Interviewer: What is the target, and where does the binder sit?

Designer: It is virulence-associated protein I, from the Terrabacteria group. A nanobody sits on a mostly helical surface that mixes acidic and hydrophobic side chains. Every structure and outcome here comes from computer prediction, with no laboratory measurement behind it.

Interviewer: The target sequence is: MNNWESPIHPGEILADELEEINLDVSQLATRINISENELEQILKRQGNITGDIALKLGRFFNTGAEIWMNLQKAYELDIAREKLGNTLEKIIPYQSLSSG

The starting nanobody is: QVQLVESGGGLVQPGGSLRLSCAASGFTFSSDYRYFMGWFRQAPGQGLEAVAAINERLRLIYYADSVKGRFTISRDNSKNTLYLQMNSLRAEDTAVYYCAAIRLLNIYLSGGADYWGQGTLVTVSS

Predicted starting complex, target first:
């Protein structure tokens, strides 16, 4: 089932990477000292990647935290765009003013 | 099967510009959110360096510090082609440039890509 048009939750990326390295959620939770339930919520697309979680995942995967926060940001904006639809276009942009 | 074919390399003077192209087949950028499409380079006697990568579906772009502000990655969906615009070229940019499809986290690990092109040589004469 192709769902590239729907928002992609960061948990989908995490699940793909765990499968790639053959690590289950219980092992990850132990390694980075996060509750298994909290990780399961993320993997089920119901929990958010917070800054604390991003730092721990960034350390574990040796990627830094920013990729994880960027995935969360992209998800939240995609959800918001779907919800707002055309109403966002009714907001008139502020005209920028040159300094002075 | 995935096939990546680079073009656009050549000889250029310092300060000059080149645009690299990577034609992809068997790979649909918008339907596989798990990959960056990007560029790696290898200078003579050096290891591979990730240069730039893009995942448009996730709105993510990566640039190496050594190329920020000088190189721009982009793509043309109608041609299924990835581009690297290289401006203000320096002698240290001399390398073979490879187009690649890279799992998202591997760009940060200098890890291997799942799919590679054959490379295109860029020479910047000093």

Numbering is sequential along each chain, with no antibody scheme. The first round edits the binder with Y33T.

Designer: Y33, in CDR1, rests against target I8 and I13. The edit is expected to reduce affinity. No reliable pose emerges, but threonine may be too short to cover those isoleucines.

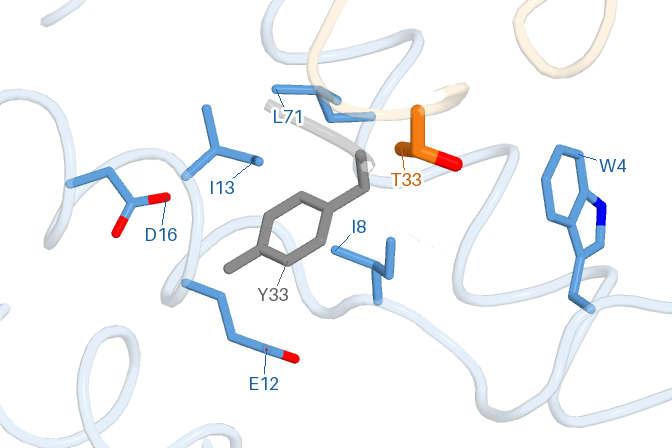
Y33T is shown with target I8, E12, I13 and D16, with the old side chain gray, the new one orange and target residues blue. Here and below, any dashes link polar atoms that lie close in one sampled model; some don't hold up in repeat predictions, and the text doesn't count them.

Interviewer: What about L60H/R103Q?

Designer: L60 in CDR2 touches target N70, while R103 in CDR3 forms a salt bridge with target E17 and lies against E20. The pair underperforms in silico against the baseline, our best design so far. Its placement is uncertain, and losing either the hydrophobic leucine or the positive charge could be responsible.

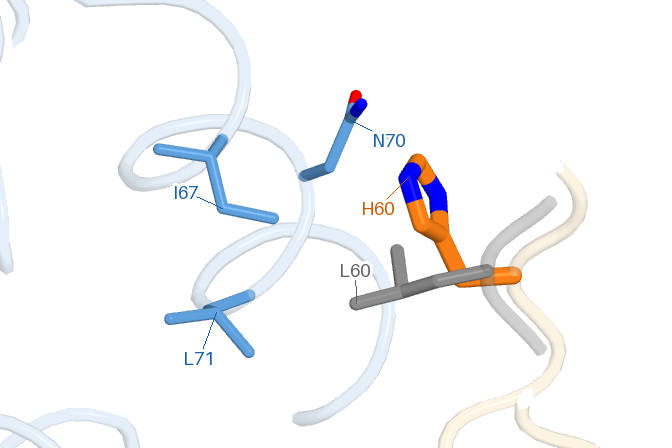
L60H is shown with target I67, N70 and L71.

Interviewer: And S30D/R59G?

Designer: S30 in CDR1 has no stable contact. R59 in CDR2 pairs with target D78 but sits near the target's positive R81. Predicted binding is essentially unchanged, so the baseline stays. D30 approaches the like charge of target E5, and G59 loses contact. Removing an attraction and a repulsion together may roughly cancel out.

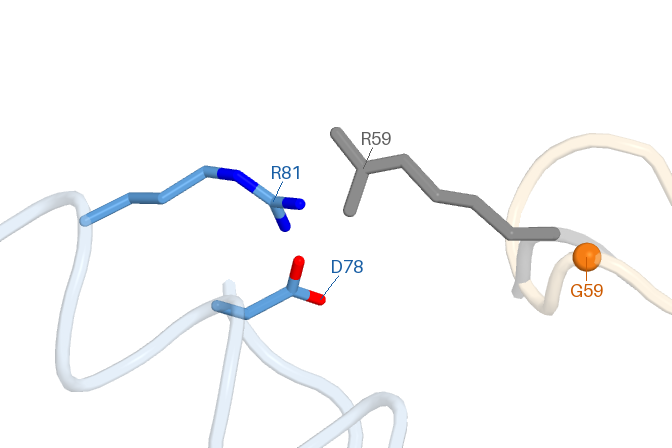
R59G is shown with target D78 and R81.

Interviewer: How does R103V/L109W fare?

Designer: Both are in CDR3, where R103 meets target E17 and E20, and L109 meets target N62. The edits are predicted to diminish binding, and give no trustworthy pose. Valine cannot form a salt bridge and tryptophan may be too bulky, but their effects cannot be separated.

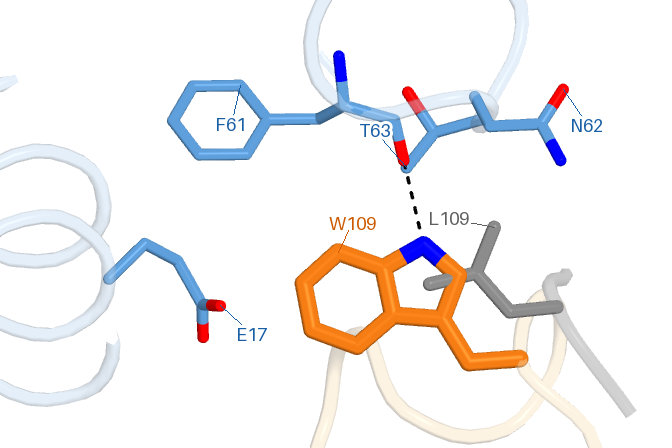
L109W is shown with target E17, F61, N62 and T63.

Interviewer: What happens with Y33R/I61T?

Designer: Y33 covers target I8 and I13, while binder I61 in CDR2 has no lasting contact. This pair is expected to enhance affinity greatly and becomes the baseline. R33 keeps both isoleucine contacts and adds salt bridges to target E12 and D16, while T61 stays unengaged. Binder R34, L58 and L60 also gain target E19, I13 and L71, respectively. Arginine plausibly fits because its hydrocarbon stem covers the hydrophobic patch while its tip reaches the acids, although I61T may contribute.

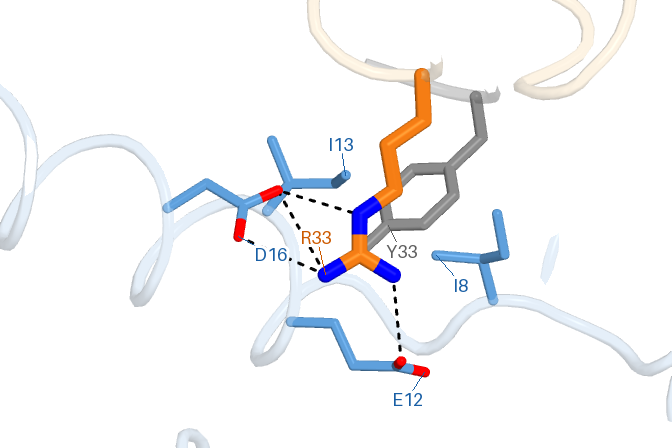
Y33R is shown with target I8, E12, I13 and D16.

Interviewer: Next is R34H/L58K.

Designer: R34 in CDR1 pairs with target D16 and E19, and L58 in CDR2 nestles against target I8, I13 and L71. The variant underperforms badly in silico, without a dependable pose. Lysine probably brings charge into a hydrophobic spot, and mostly neutral histidine is a poor partner for acids.

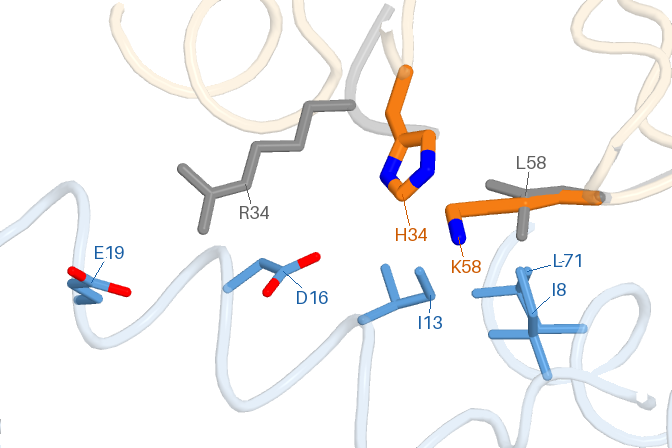
L58K and R34H are shown with target I8, I13, D16, E19 and L71, with the variant laid onto the earlier pose.

Interviewer: What does R59G/Y108F do?

Designer: R59 now touches target A74 as well as pairing with D78, and Y108 in CDR3 lies on target T63 and I67. A large drop in affinity is predicted. F108 keeps those contacts, but G59 has none and the binder shifts, with R33 leaving target E12, I13 and D16 for S6 and D78. R59 may help hold this baseline's orientation.

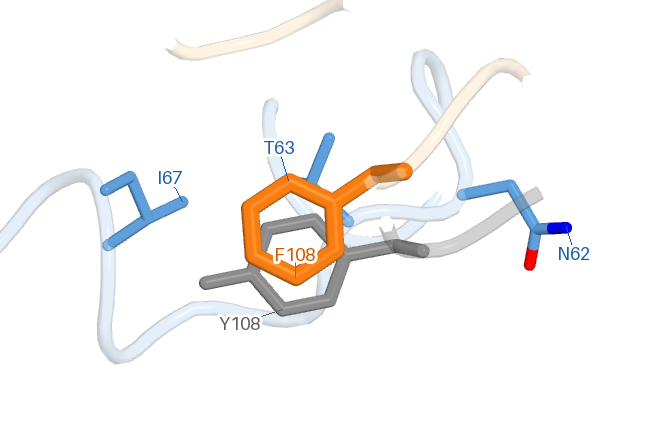
Y108F is shown with target N62, T63 and I67.

Interviewer: And R33Y/R59G?

Designer: R33 spans target I8, I13, E12 and D16, while R59 meets target A74 and D78. The combination is predicted to diminish binding sharply. In a shifted pose, Y33 hydrogen-bonds to the backbone of target I8 and touches I8, L71 and A74, while G59 is unengaged. Losing both arginines' salt bridges is a likely cause.

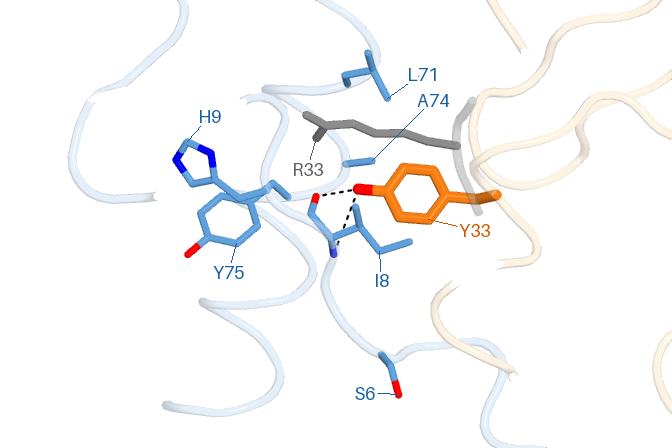
R33Y is shown with target I8, L71 and A74, with the old binder laid onto the new pose.

Interviewer: How about N106D/Y108G?

Designer: In CDR3, N106 has no regular partner, and Y108 leans on target T63 and I67. These edits are expected to reduce affinity. Neither new residue holds a contact, though binder F36 picks up target I67. Removing the aromatic ring probably costs packing, and the added acid could also matter.

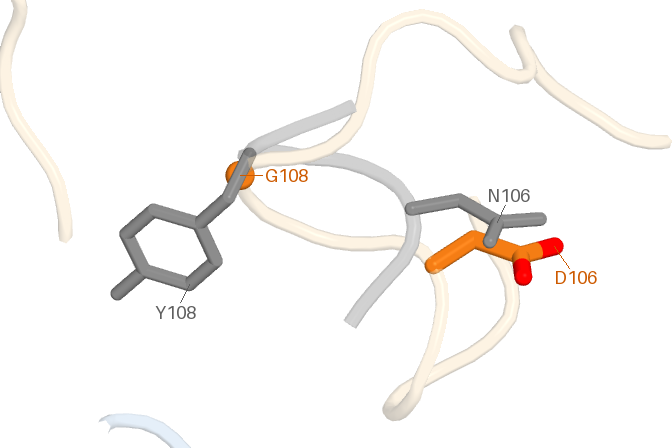
Y108G and N106D are shown with the old binder laid onto the new pose and no target residue close enough to draw.

Interviewer: What comes of F29S/R59G?

Designer: F29 in CDR1 makes no consistent contact, while R59 engages target A74 and D78. The pair underperforms in silico by a wide margin. S29 only grazes target N3 and E5, G59 loses contact, and the pose moves, again pulling R33 off target E12, I13 and D16. R59G is never tested alone, but the pattern suggests R59 matters more in this baseline than in the starting design.

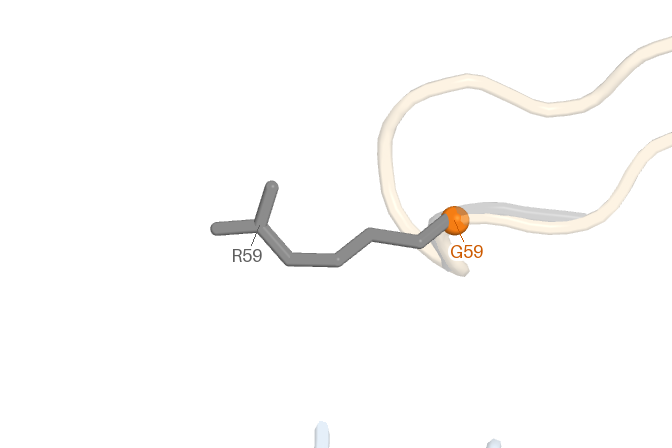
R59G is shown with the old binder laid onto the new pose and no target residue within drawing range.

Interviewer: What about I107L/Y108F?

Designer: I107 in CDR3 has no persistent contact, and Y108 rests on target T63 and I67. The pair is predicted to boost binding and is carried forward. L107 stays unengaged, and F108 keeps the tyrosine's partners, so the hydroxyl seems dispensable. Binder R103 gains a hydrogen bond to the backbone of target D16 and a salt bridge to E17, which binder L104 now touches too. Meanwhile binder R34 loses its salt bridges, and L105 leaves target T63. CDR3 may settle more favorably, through either edit or both.

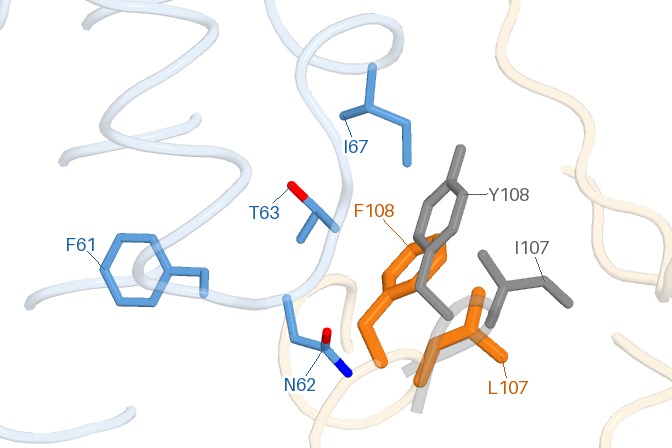
Y108F and I107L are shown with target F61, N62, T63 and I67.

Interviewer: The next round is R33M/R57S.

Designer: R33 pairs with target E12 and D16 and touches I13, while R57 in CDR2 lies against target I8. Expected affinity falls steeply. The binder moves, M33 meets target A74, S57 holds nothing, and binder L58 leaves target I8 and I13. Methionine offers length without charge, so lost salt bridges are a plausible cause, alongside the shorter side chain at 57.

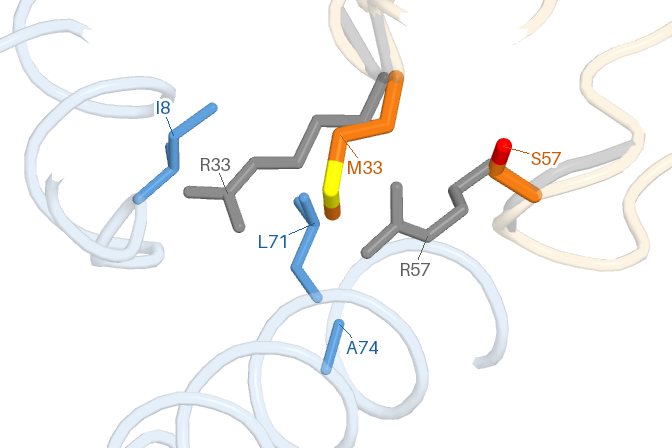
R33M and R57S are shown with target I8, L71 and A74, with the old binder laid onto the new pose.

Interviewer: And G112D alone?

Designer: G112 in CDR3 has no stable contact with the target. The variant outperforms the baseline in silico and replaces it. D112 has no such contact either, so the contacts do not explain the gain.

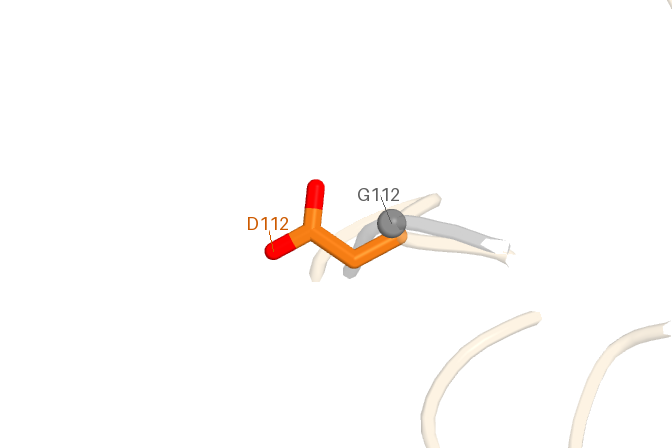
G112D is shown with no target residue near enough to draw.

Interviewer: How does R34H/R103S turn out?

Designer: R34 now only brushes target D16 and E17, whereas R103 forms salt bridges with target E17 and E20 and hydrogen-bonds to the D16 backbone. The edits are expected to reduce affinity greatly. Both new residues merely skim target E20. R103 has more to lose, making it the likelier cause, though R34H could share the blame.

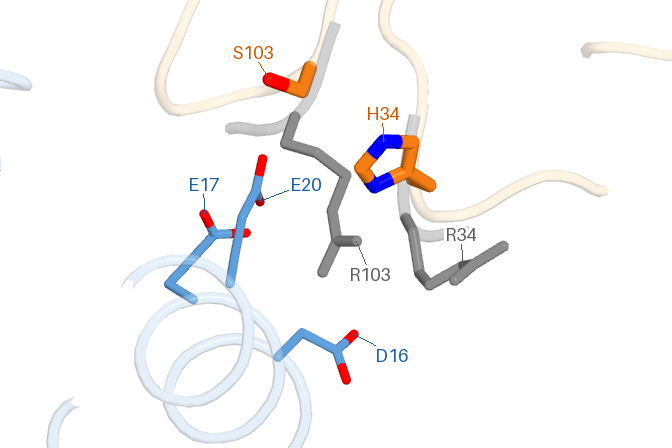
R103S and R34H are shown with target D16, E17 and E20.

Interviewer: What about R57F/F108L?

Designer: R57 touches target I8, pairs with E5 and hydrogen-bonds to the S6 backbone. F108 covers target N62, T63 and I67. Predicted binding is much diminished. F57 retains only target I8, L108 retains only target T63, and binder R33 loses target I13 and D16. Phenylalanine cannot replace arginine's polar bonds, and leucine covers less than a ring, so both may contribute.

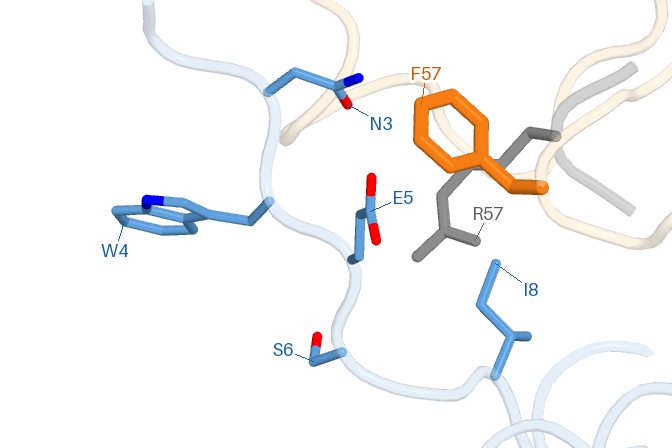
R57F is shown with target N3, W4, E5, S6 and I8.

Interviewer: And F108D?

Designer: The baseline's F108 lies across target N62, T63 and I67. This single edit underperforms severely in silico. D108 scarcely reaches target N62, and binder R103 and L105 lose hydrogen bonds to target D16 and E17, respectively. A short, charged side chain probably suits this partly hydrophobic patch poorly and loosens the neighboring loop.

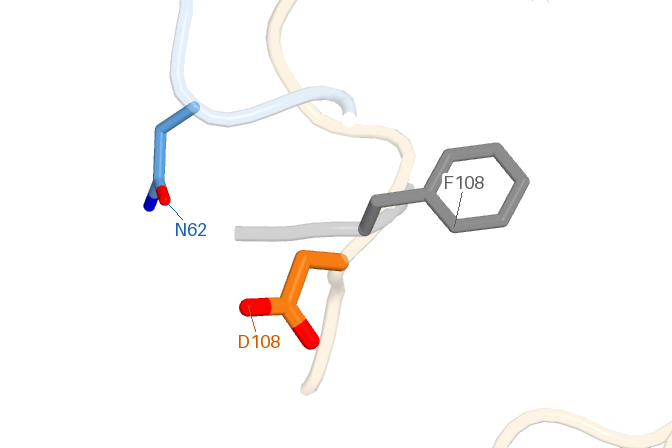
F108D is shown with target N62, with the old binder laid onto the new pose.

Interviewer: Which design is best overall?

Designer: The one carrying Y33R/I61T/I107L/Y108F/G112D, which is predicted to bind far better than the start. Its sequence is: QVQLVESGGGLVQPGGSLRLSCAASGFTFSSDRRYFMGWFRQAPGQGLEAVAAINERLRLTYYADSVKGRFTISRDNSKNTLYLQMNSLRAEDTAVYYCAAIRLLNLFLSGDADYWGQGTLVTVSS

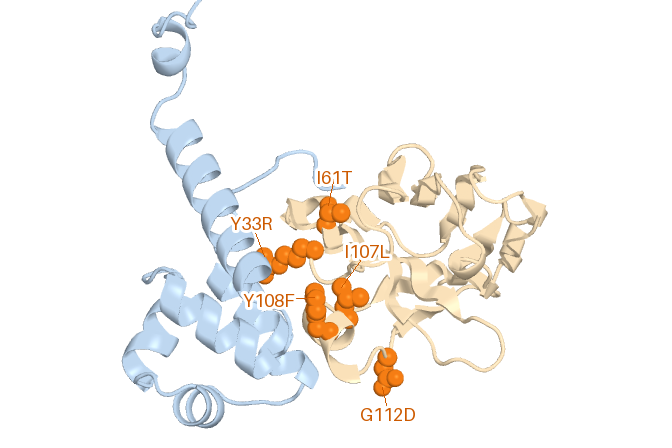
The whole final complex is shown with the target pale blue, the binder pale orange and side chains that differ from the start as orange spheres.

Interviewer: So what does this target want from a binder?

Designer: The predictions favor hydrophobic packing bordered by arginines that reach the target's acids. In the confidently modelled final interface, binder R33 covers target I8 and I13 while pairing with E12 and D16. Binder R57 pairs with target E5, R59 with target D78, and R103 with target E17 and E20.

Leucines supply much of the packing. Binder L58 and L60 together cover target I8, I13, I67 and L71, while L104, L105 and L109 cover target F61, I67 and W68. The backbones of L104 and L105 also hydrogen-bond to target E17. At binder position 108, the predictions favor an aromatic ring over target N62, T63 and I67.

They disfavor an acid at 108, which is tested alone. On the less direct evidence of paired edits, they also disfavor shrinking that ring, putting charge at 58, or stripping those arginines. Aspartate at 112 is favored despite lacking a lasting contact, so where a charge sits appears to matter more than making the binder positive overall.